# Mutating a nanobody against bacterial arsenate reductase

The target, bacterial arsenate reductase: MSATPKVKIYHNPECGTSRNTLALIRNANIEPEIIEYLVNPPSKSELIQLIADAGLTVREAIRKNVDAYHDLELERDDWMDEQLLDFMLQHPILINRPFVVTELGTRLSRPSLK

The starting nanobody, numbered sequentially along its chain: QVQLVETGGGLVQAGGSLRLSCATSGFTVSKNPVGWYRQAPGKERELVASIFTSGRTYYADSVKGRFTISRDNAKNTISLEMNSLKPDDTAVYYCNILGAGYYSANNWGQGTQVTVSS

Predicted starting complex, target first:
């Protein structure tokens, strides 16, 4: 145990799942790098990497129960992934949460996604 | 086959107005999110205005309050009313579908040149 694990969490403090995930990381005696993505959204290349590393499609990374999802008609099946990514960056509330990055991999920590 | 023909561009003094029109065929304007893009020399094409199937509209910050997108479902046309024009609005303007219905080809028209002199 020569080094403290580096952990990054893309966090929404108003989201219960995100808060619970942060608490679990801290209970393991790890202080993660916290990215409040609603204020400081990732770059397009960073978001692409997060989604790919998590083993998700772009659509699986989209939060559906928000006004922006319905207002932009994102349920339509004729959007290209690049367009969906642009919408997510323009409207960061659309980015599902929390993404957690460790040395062992990247995960989207949602109860329904395991 | 999708065809898009942009018209209405021209040379205008700063502060002036233009109305662009887009004649479309090969898709139904009322059933697809559509928009207007522009491309200035040496810059990437950017979306400046869009209208979704619900009628909801979105505008780039640089044109908000000055540009108005509309559609005529009976004529299958898309329009862009441009007011309070600035030299920075100088570009070739293009209309297109926002959705990915044309994955294998970009079906861009020739565009219409808008030139705003100071």
């Amino acid at each position: 145990m020569s080094a403290t694990p580096k952990v990054k969490i893309y966090h929404n403090p108003e989201c219960g799942t995100s808060r619970n995930t942060l608490a679990l990381i801290r209970n393991a005696n790890i202080e993660p790098e916290i990215i409040e993505y609603l204020v400081n959204p990732p770059s397009k290349s960073e978001l692409i990497q997060l989604i790919a590393d998590a083993g998700l499609t772009v659509r699986e990374a989209i939060r559906k129960n928000v006004d922006a999802y319905h207002d932009l008609e994102l349920e339509r099946d004729d959007w290209m992934d690049e367009q969906l990514l642009d919408f997510m960056l323009q409207h960061p509330i659309l980015i599902n949460r929390p993404f957690v990055v460790t040395e062992l991999g990247t995960r989207l920590s949602r109860p329904s996604l395991k | 086959q999708v065809q898009l023909v942009e018209t209405g561009g021209g040379l205008v003094q700063a502060g002036g107005s233009l109305r662009l029109s887009c004649a479309t065929s090969g898709f139904t304007v009322s059933k697809n999110p559509v928009g207007w893009y522009r491309q200035a020399p040496g810059k990437e094409r950017e979306l400046v205005a869009s209208i979704f199937t619900s009628g909801r509209t979105y505008y780039a910050d640089s044109v908000k309050g000055r540009f108005t997108i509309s559609r005529d479902n009976a004529k299958n046309t898309i329009s862009l009313e441009m007011n309070s024009l600035k030299p920075d609005d100088t570009a070739v303007y293009y209309c297109n579908i926002l959705g990915a219905g044309y994955y294998s080809a970009n079906n861009w028209g020739q565009g219409t040149q808008v030139t705003v002199s100071s």

All structures and outcomes here are computed predictions, and none has been checked in the laboratory.

## CDR1 and the target loop from E73 to R76

The first candidate combined K31E in CDR1 with T53Y in CDR2, and its predicted affinity was lower than that of the starting nanobody. Binder K31 had only grazed target R76, whereas T53 had rested against target E73 and hydrogen-bonded to it through both backbone and side chain. The variant could not be placed reliably. Tyrosine may be too long to replace threonine's close-range bond, though the charge reversal could also have contributed.

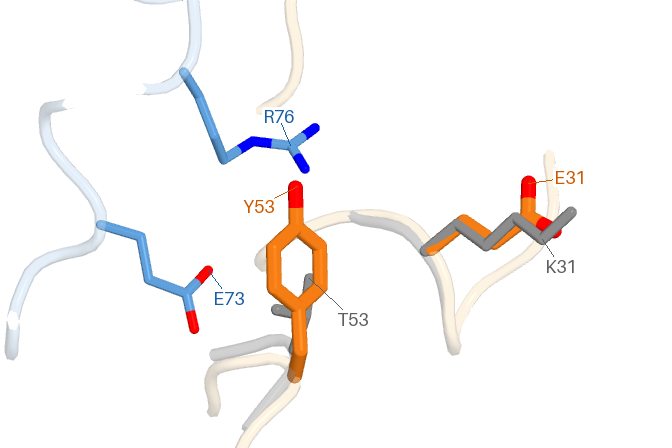
T53Y and K31E overlaid on the earlier pose near target E73 and R76, with old side chains gray, new ones orange and target residues blue. Each close-up shows one of several predicted models, with close polar atoms joined by dashes; some don't hold up in repeat predictions, and the text doesn't count them.

K31T, together with S104T in CDR3, was predicted to improve binding, and this pair became part of the working design. Binder T31 gained a backbone hydrogen bond to target R76, while position 104 had no stable contact before or after. Removing a positive charge near an arginine may have let CDR1 settle closer.

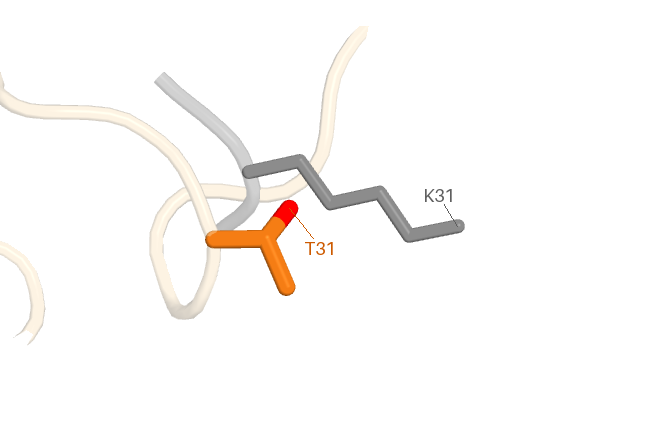
K31T, with no target residue near enough to be drawn.

With T31Y and the CDR3 mutation Y103T, predicted affinity was much lower. Binder T31 had supplied the backbone bond to target R76, and Y103 had made no lasting contact. No dependable complex emerged to show whether the added bulk in CDR1 or the missing ring in CDR3 was responsible.

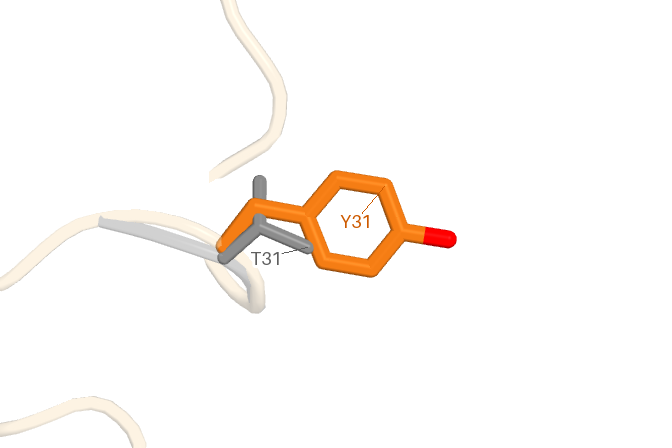
T31Y overlaid on the earlier pose, with no target residue near enough to be drawn.

## CDR2, CDR3 and the surface from D71 to H91

Y58H in CDR2 and Y103H in CDR3 made a far poorer predicted binder. The ring of binder Y58 had lain against target L72 and H91, and a smaller, more polar histidine may have served that patch less well. The variant's position was uncertain, however, and Y103 could have mattered to the shape of CDR3 even without a steady target contact.

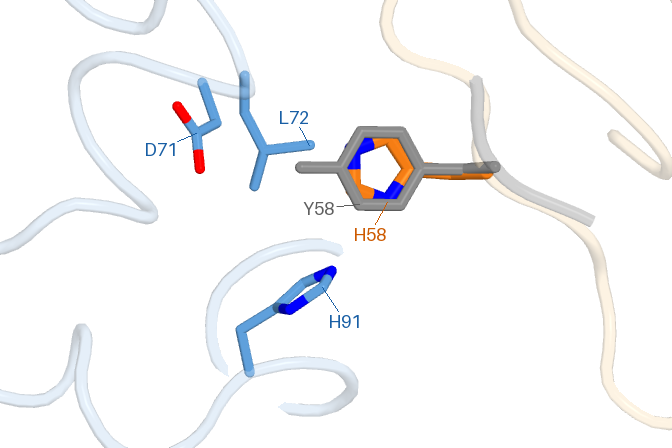
Y58H beside target D71, L72 and H91.

The next candidate, N32Y in CDR1 with A100S in CDR3, was predicted to bind much worse. Binder N32 had hydrogen-bonded to target R76, while A100 had touched target M80 and formed a backbone-to-backbone bond with target D78. Both mutations thus altered engaged residues, which may explain why no convincing binding arrangement was found.

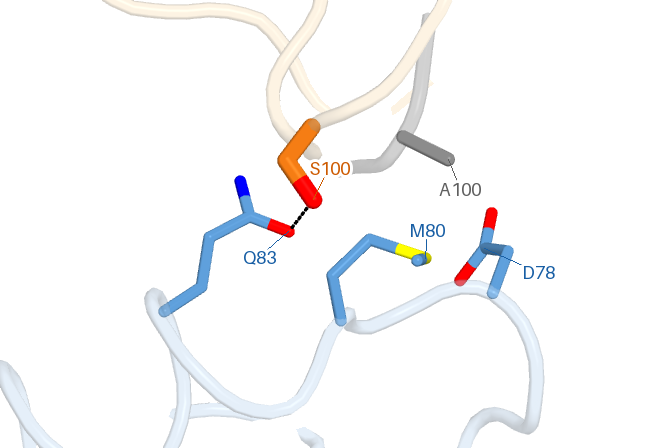
A100S near target D78, M80 and Q83.

Predicted affinity was higher with R56F and Y58S, both in CDR2, and they joined the working design. Binder R56 had formed a salt bridge with target D71. F56 gave that up but lay against target D71, L72 and H91, covering the patch that Y58 had occupied. S58 stayed against target H91 and hydrogen-bonded to it and to Q90. The two mutations seem complementary, with the ring moving to one position and leaving room for a small hydroxyl at the other.

The effects spread further. Binder framework residue L47 gained a backbone bond to target Q90, binder E44 came near the like-charged target E82, and binder T31 and N32 lost their bonds to target R76.

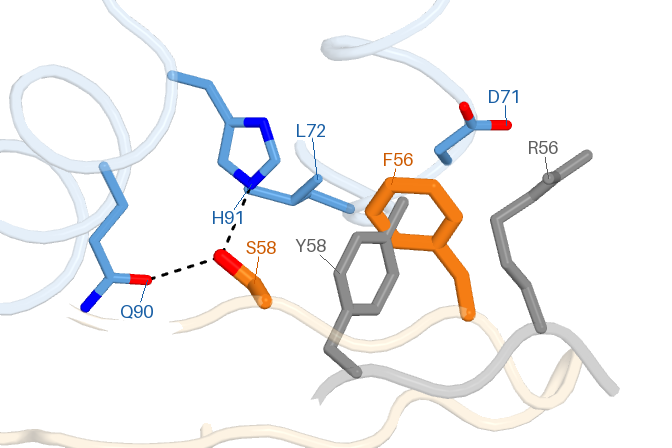
R56F and Y58S among target D71, L72, Q90 and H91.

T53F and S54I, neighbors in CDR2, were predicted to impair binding severely, and the variant had no trustworthy placement. Binder S54 had only brushed target D71 and E73, but T53 had been hydrogen-bonded to E73. Replacing both hydroxyls with hydrophobic groups probably left this acidic patch short of partners.

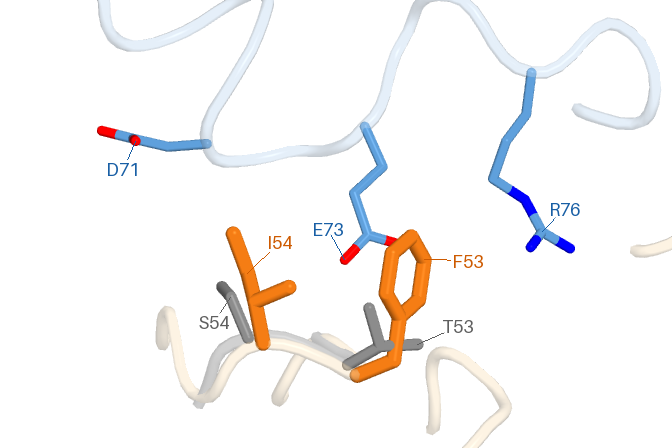
T53F and S54I overlaid on the earlier pose near target D71, E73 and R76.

A candidate carrying F52Y and F56W in CDR2 was also a much poorer predicted binder. Binder F52 had nestled among target L72, E73, W79 and F87, with F56 alongside against target D71, L72 and H91. Both replacements kept an aromatic ring but added size and a polar group. These sites may not accommodate such additions, although the modelled complex was too uncertain to locate the problem.

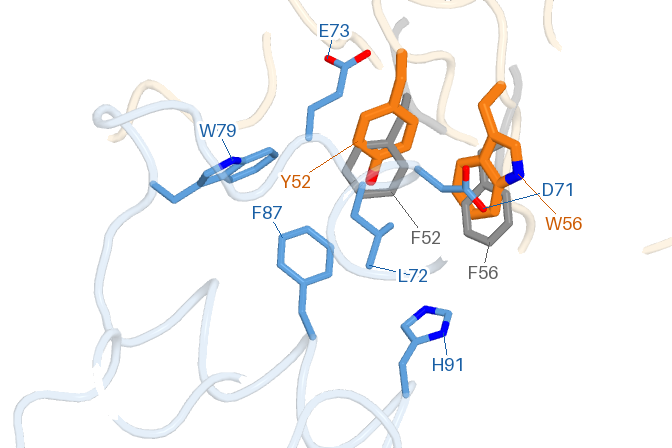
F52Y and F56W with target D71, L72, E73, W79, F87 and H91.

## Around target W79

Combining P33V in CDR1 with G99Y in CDR3 left predicted affinity far lower. Binder P33 had contacted target R76 and W79, whereas valine kept only W79. Binder G99 had skimmed target D78, W79 and Q83, and the tyrosine now leaned against R76 and W79. That added contact did not rescue the pair, perhaps because the loops relied on proline's rigidity or glycine's small size.

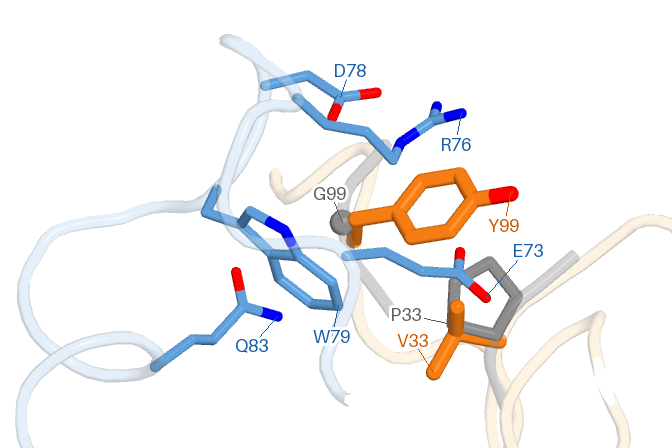
P33V and G99Y near target R76, D78, W79 and Q83.

The CDR2 pair F52P and Y59F was predicted to bind worse. Proline at binder position 52 still met target L72 and E73 but no longer reached W79 or F87, while position 59 only grazed target Q90 in either form. Binder S50 picked up contact with target F87, and S54 bonded to the backbone of target D71, but T53 fitted less closely against target E73. Losing the phenyl ring's reach seems the likeliest cause.

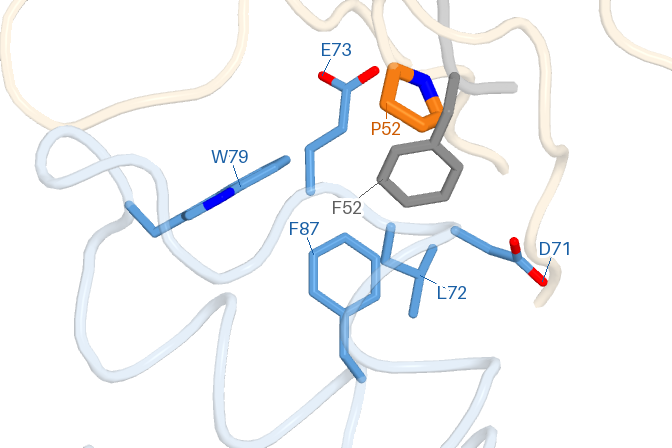
F52P among target L72, E73, W79 and F87.

N32Y and A100S were then tried again, now in the design carrying F56 and S58. This time they gave a better predicted binder and were carried forward. Binder N32 had already lost its bond to target R76, and A100 only brushed target D78, so there was probably less to disrupt.

The new side chains made little contact themselves, with Y32 grazing target R76 and S100 grazing target D78. Around them, binder T31 regained its backbone bond to R76, G101 bonded backbone to backbone with D78, and T104 settled against target M80. Binder E44 also moved away from target E82. The benefit appears indirect, and it shows how much a mutation's effect can depend on the surrounding sequence.

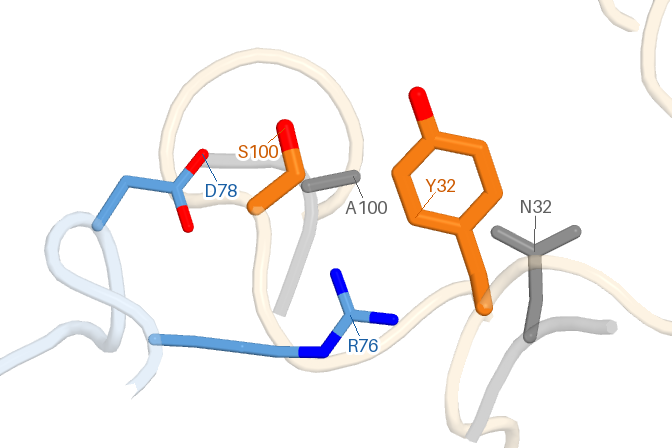
N32Y and A100S near target R76 and D78.

P33W with T104E left predicted affinity essentially unchanged, and the working design stayed as it was. Binder P33 had lain against target R76 and W79, but tryptophan contacted target I48 instead, with the nanobody in a different pose. Binder T104 had touched target M80 and hydrogen-bonded to Q83, whereas glutamate found no steady partner. Because the pose changed, this result did not show that the original site tolerated either mutation.

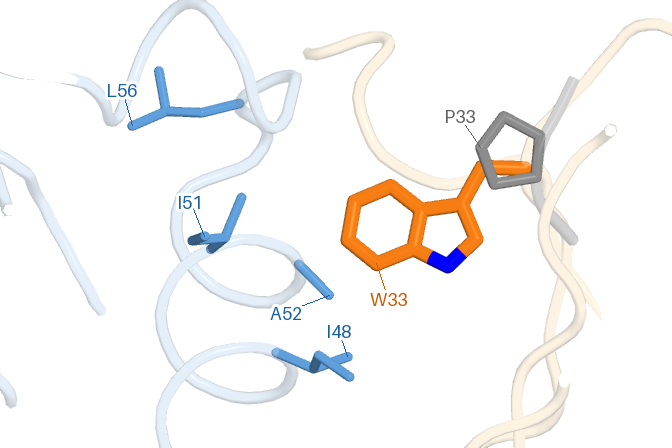
P33W near target I48, I51, A52 and L56, with the earlier binder overlaid on the new pose.

Within CDR3, G99V and T104I were predicted to impair binding greatly. Binder V99 pressed against target D78 and W79, which glycine had only skimmed. I104, lacking threonine's hydroxyl, lost the bond to target Q83 as well as the contact with M80. Binder L98 gained a backbone bond to Q83, but G101 lost its bond to target D78 and L47 left target D86. The extra hydrophobic bulk may have displaced the loop's polar contacts.

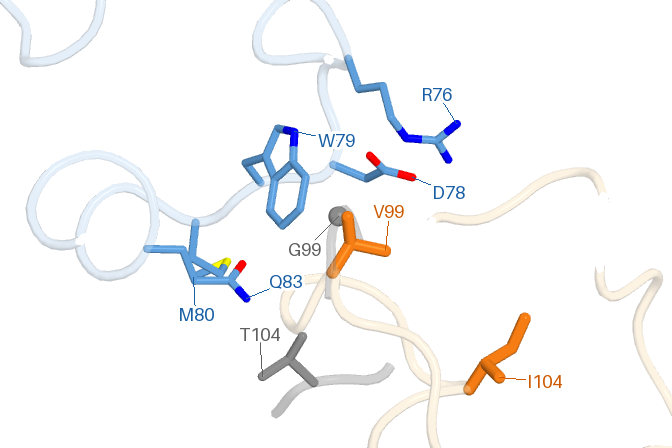
G99V and T104I near target R76, D78, W79, M80 and Q83.

## Target D78, Q83 and the neighboring CDR2 contacts

V34T, at the end of CDR1, and G101T in CDR3 were predicted to improve binding, and both entered the working design. Binder position 34 had no stable target contact in either form. T101 kept glycine's backbone-to-backbone bond with target D78, added hydrogen bonds to that residue's backbone and side chain, and rested against target M80. Binder G99 also gained a backbone bond to target Q83.

Threonine offers a hydroxyl suited to an aspartate and a methyl suited to a methionine. That makes G101T the more plausible source of the gain, although it was not tried alone.

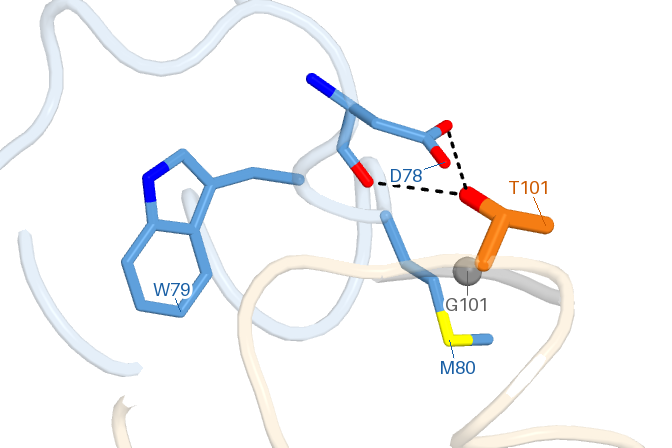
G101T beside target D78, W79 and M80.

Predicted affinity was much lower after S54E in CDR2 and L98M in CDR3. The backbone of binder S54 had bonded to target E73, and L98 had fitted against target W79 and Q83. The variant could not be positioned with confidence. A glutamate next to E73 may have been repelled, and flexible methionine may have filled the space less well than branched leucine.

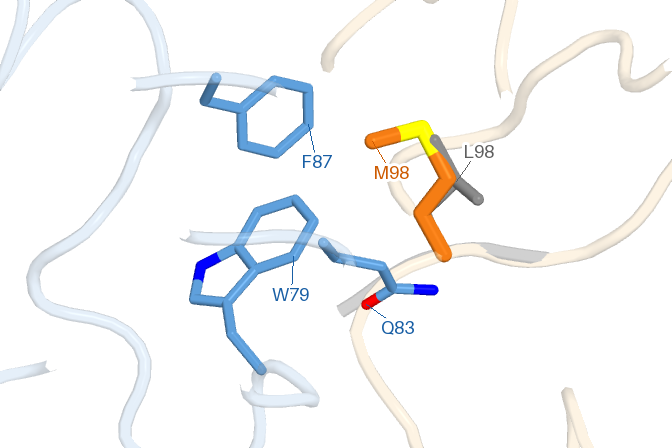
L98M overlaid on the earlier pose near target W79, Q83 and F87.

P33Y with F52L produced a far poorer predicted binder. Binder Y33 kept proline's contacts with target R76 and W79, reached E73, and hydrogen-bonded to E73 and R76. However, binder T53 lost its entire hold on E73, and L52 kept target L72 and E73 but fell short of W79 and F87. The new bonds, including one from the backbone of binder L47 to target Q90, apparently could not make up for those losses.

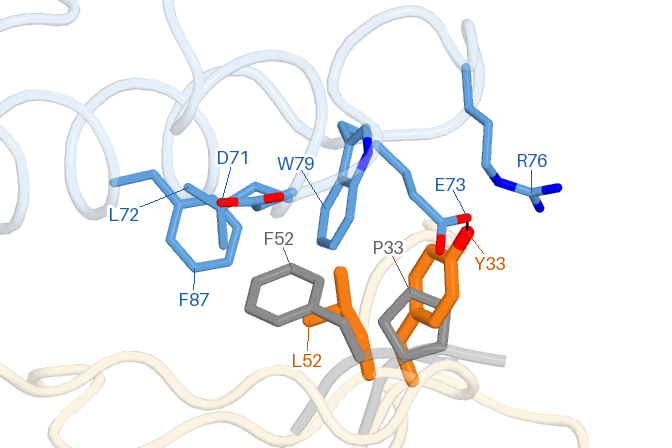
P33Y and F52L with target L72, E73, R76, W79 and F87.

The candidate with F56Y and S58G in CDR2 was predicted to bind much worse. Binder Y56 stayed against target D71 and L72 but lost H91, and G58 had no side chain to hydrogen-bond with target Q90 or H91. Binder L47 gained a backbone bond to Q90, yet neither mutated position held H91 any longer, a plausible reason for the drop.

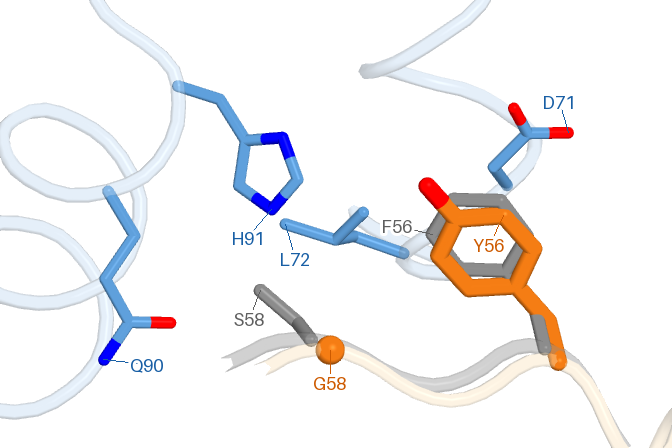
F56Y and S58G beside target D71, L72, Q90 and H91.

Y32V in CDR1 and G99M in CDR3 were predicted to impair binding sharply. Binder position 32 only brushed target R76 before and after. M99 lay against target R76 and D78 but lost glycine's backbone bond to Q83. Binder L98 bonded to Q83 instead, and S100 bonded to the backbone of D78. Meanwhile, binder Y37 lost its bond to Q83, L47 its contact with target D86, and S54 its bond to target E73. A side chain at position 99 may have shifted the nanobody enough to disturb distant contacts.

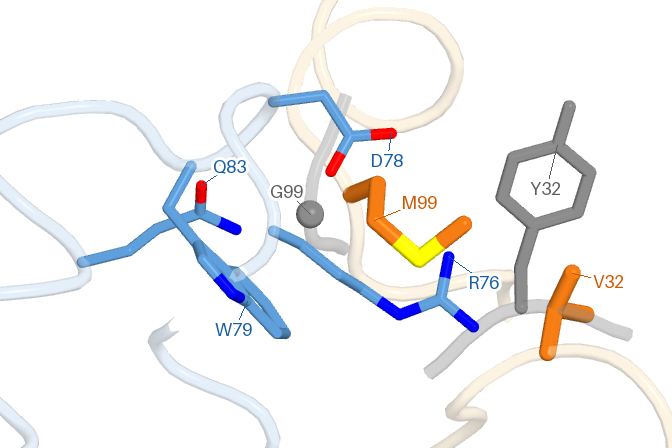
Y32V and G99M near target R76, D78, W79 and Q83.

## What the target wants from a binder

The best design overall carried K31T, N32Y, V34T, R56F, Y58S, A100S, G101T and S104T. Its predicted affinity was far higher than that of the starting nanobody, and its interface was modelled with confidence.

Its sequence: QVQLVETGGGLVQAGGSLRLSCATSGFTVSTYPTGWYRQAPGKERELVASIFTSGFTSYADSVKGRFTISRDNAKNTISLEMNSLKPDDTAVYYCNILGSTYYTANNWGQGTQVTVSS

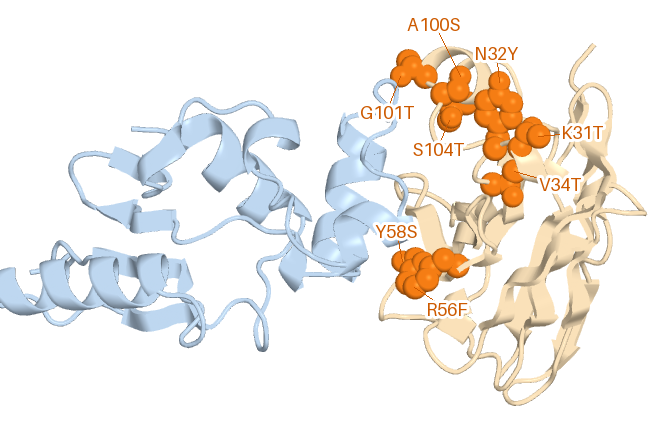
The final complex, with the target pale blue, the nanobody pale orange and side chains that differ from the start as orange spheres.

The predictions favor a closely fitted hydrophobic center. Binder F52 reached across target L72, W79 and F87, while compact P33 and branched L98 flanked W79. Phenylalanine at binder position 56 covered target D71, L72 and H91. The binder's framework contributed too, with L47 against target D86 and F87 and Y37 bonded to target Q83.

Around that center, the predictions favor small, uncharged hydroxyl residues on the binder: T53 and S54 at target E73, S58 at target Q90 and H91, T101 at target D78 and M80, and T104 at target M80 and Q83. Binder position 99 was best left as glycine, with its backbone bonded to Q83.

The predictions argue against bulk at binder positions 53 and 99, against shrinking or enlarging F52, against an acid beside target E73, and against giving up the contacts with target H91. Since every candidate changed two residues, these preferences remain inferences, and a pair disfavored in one design may be favored once the surrounding contacts have changed.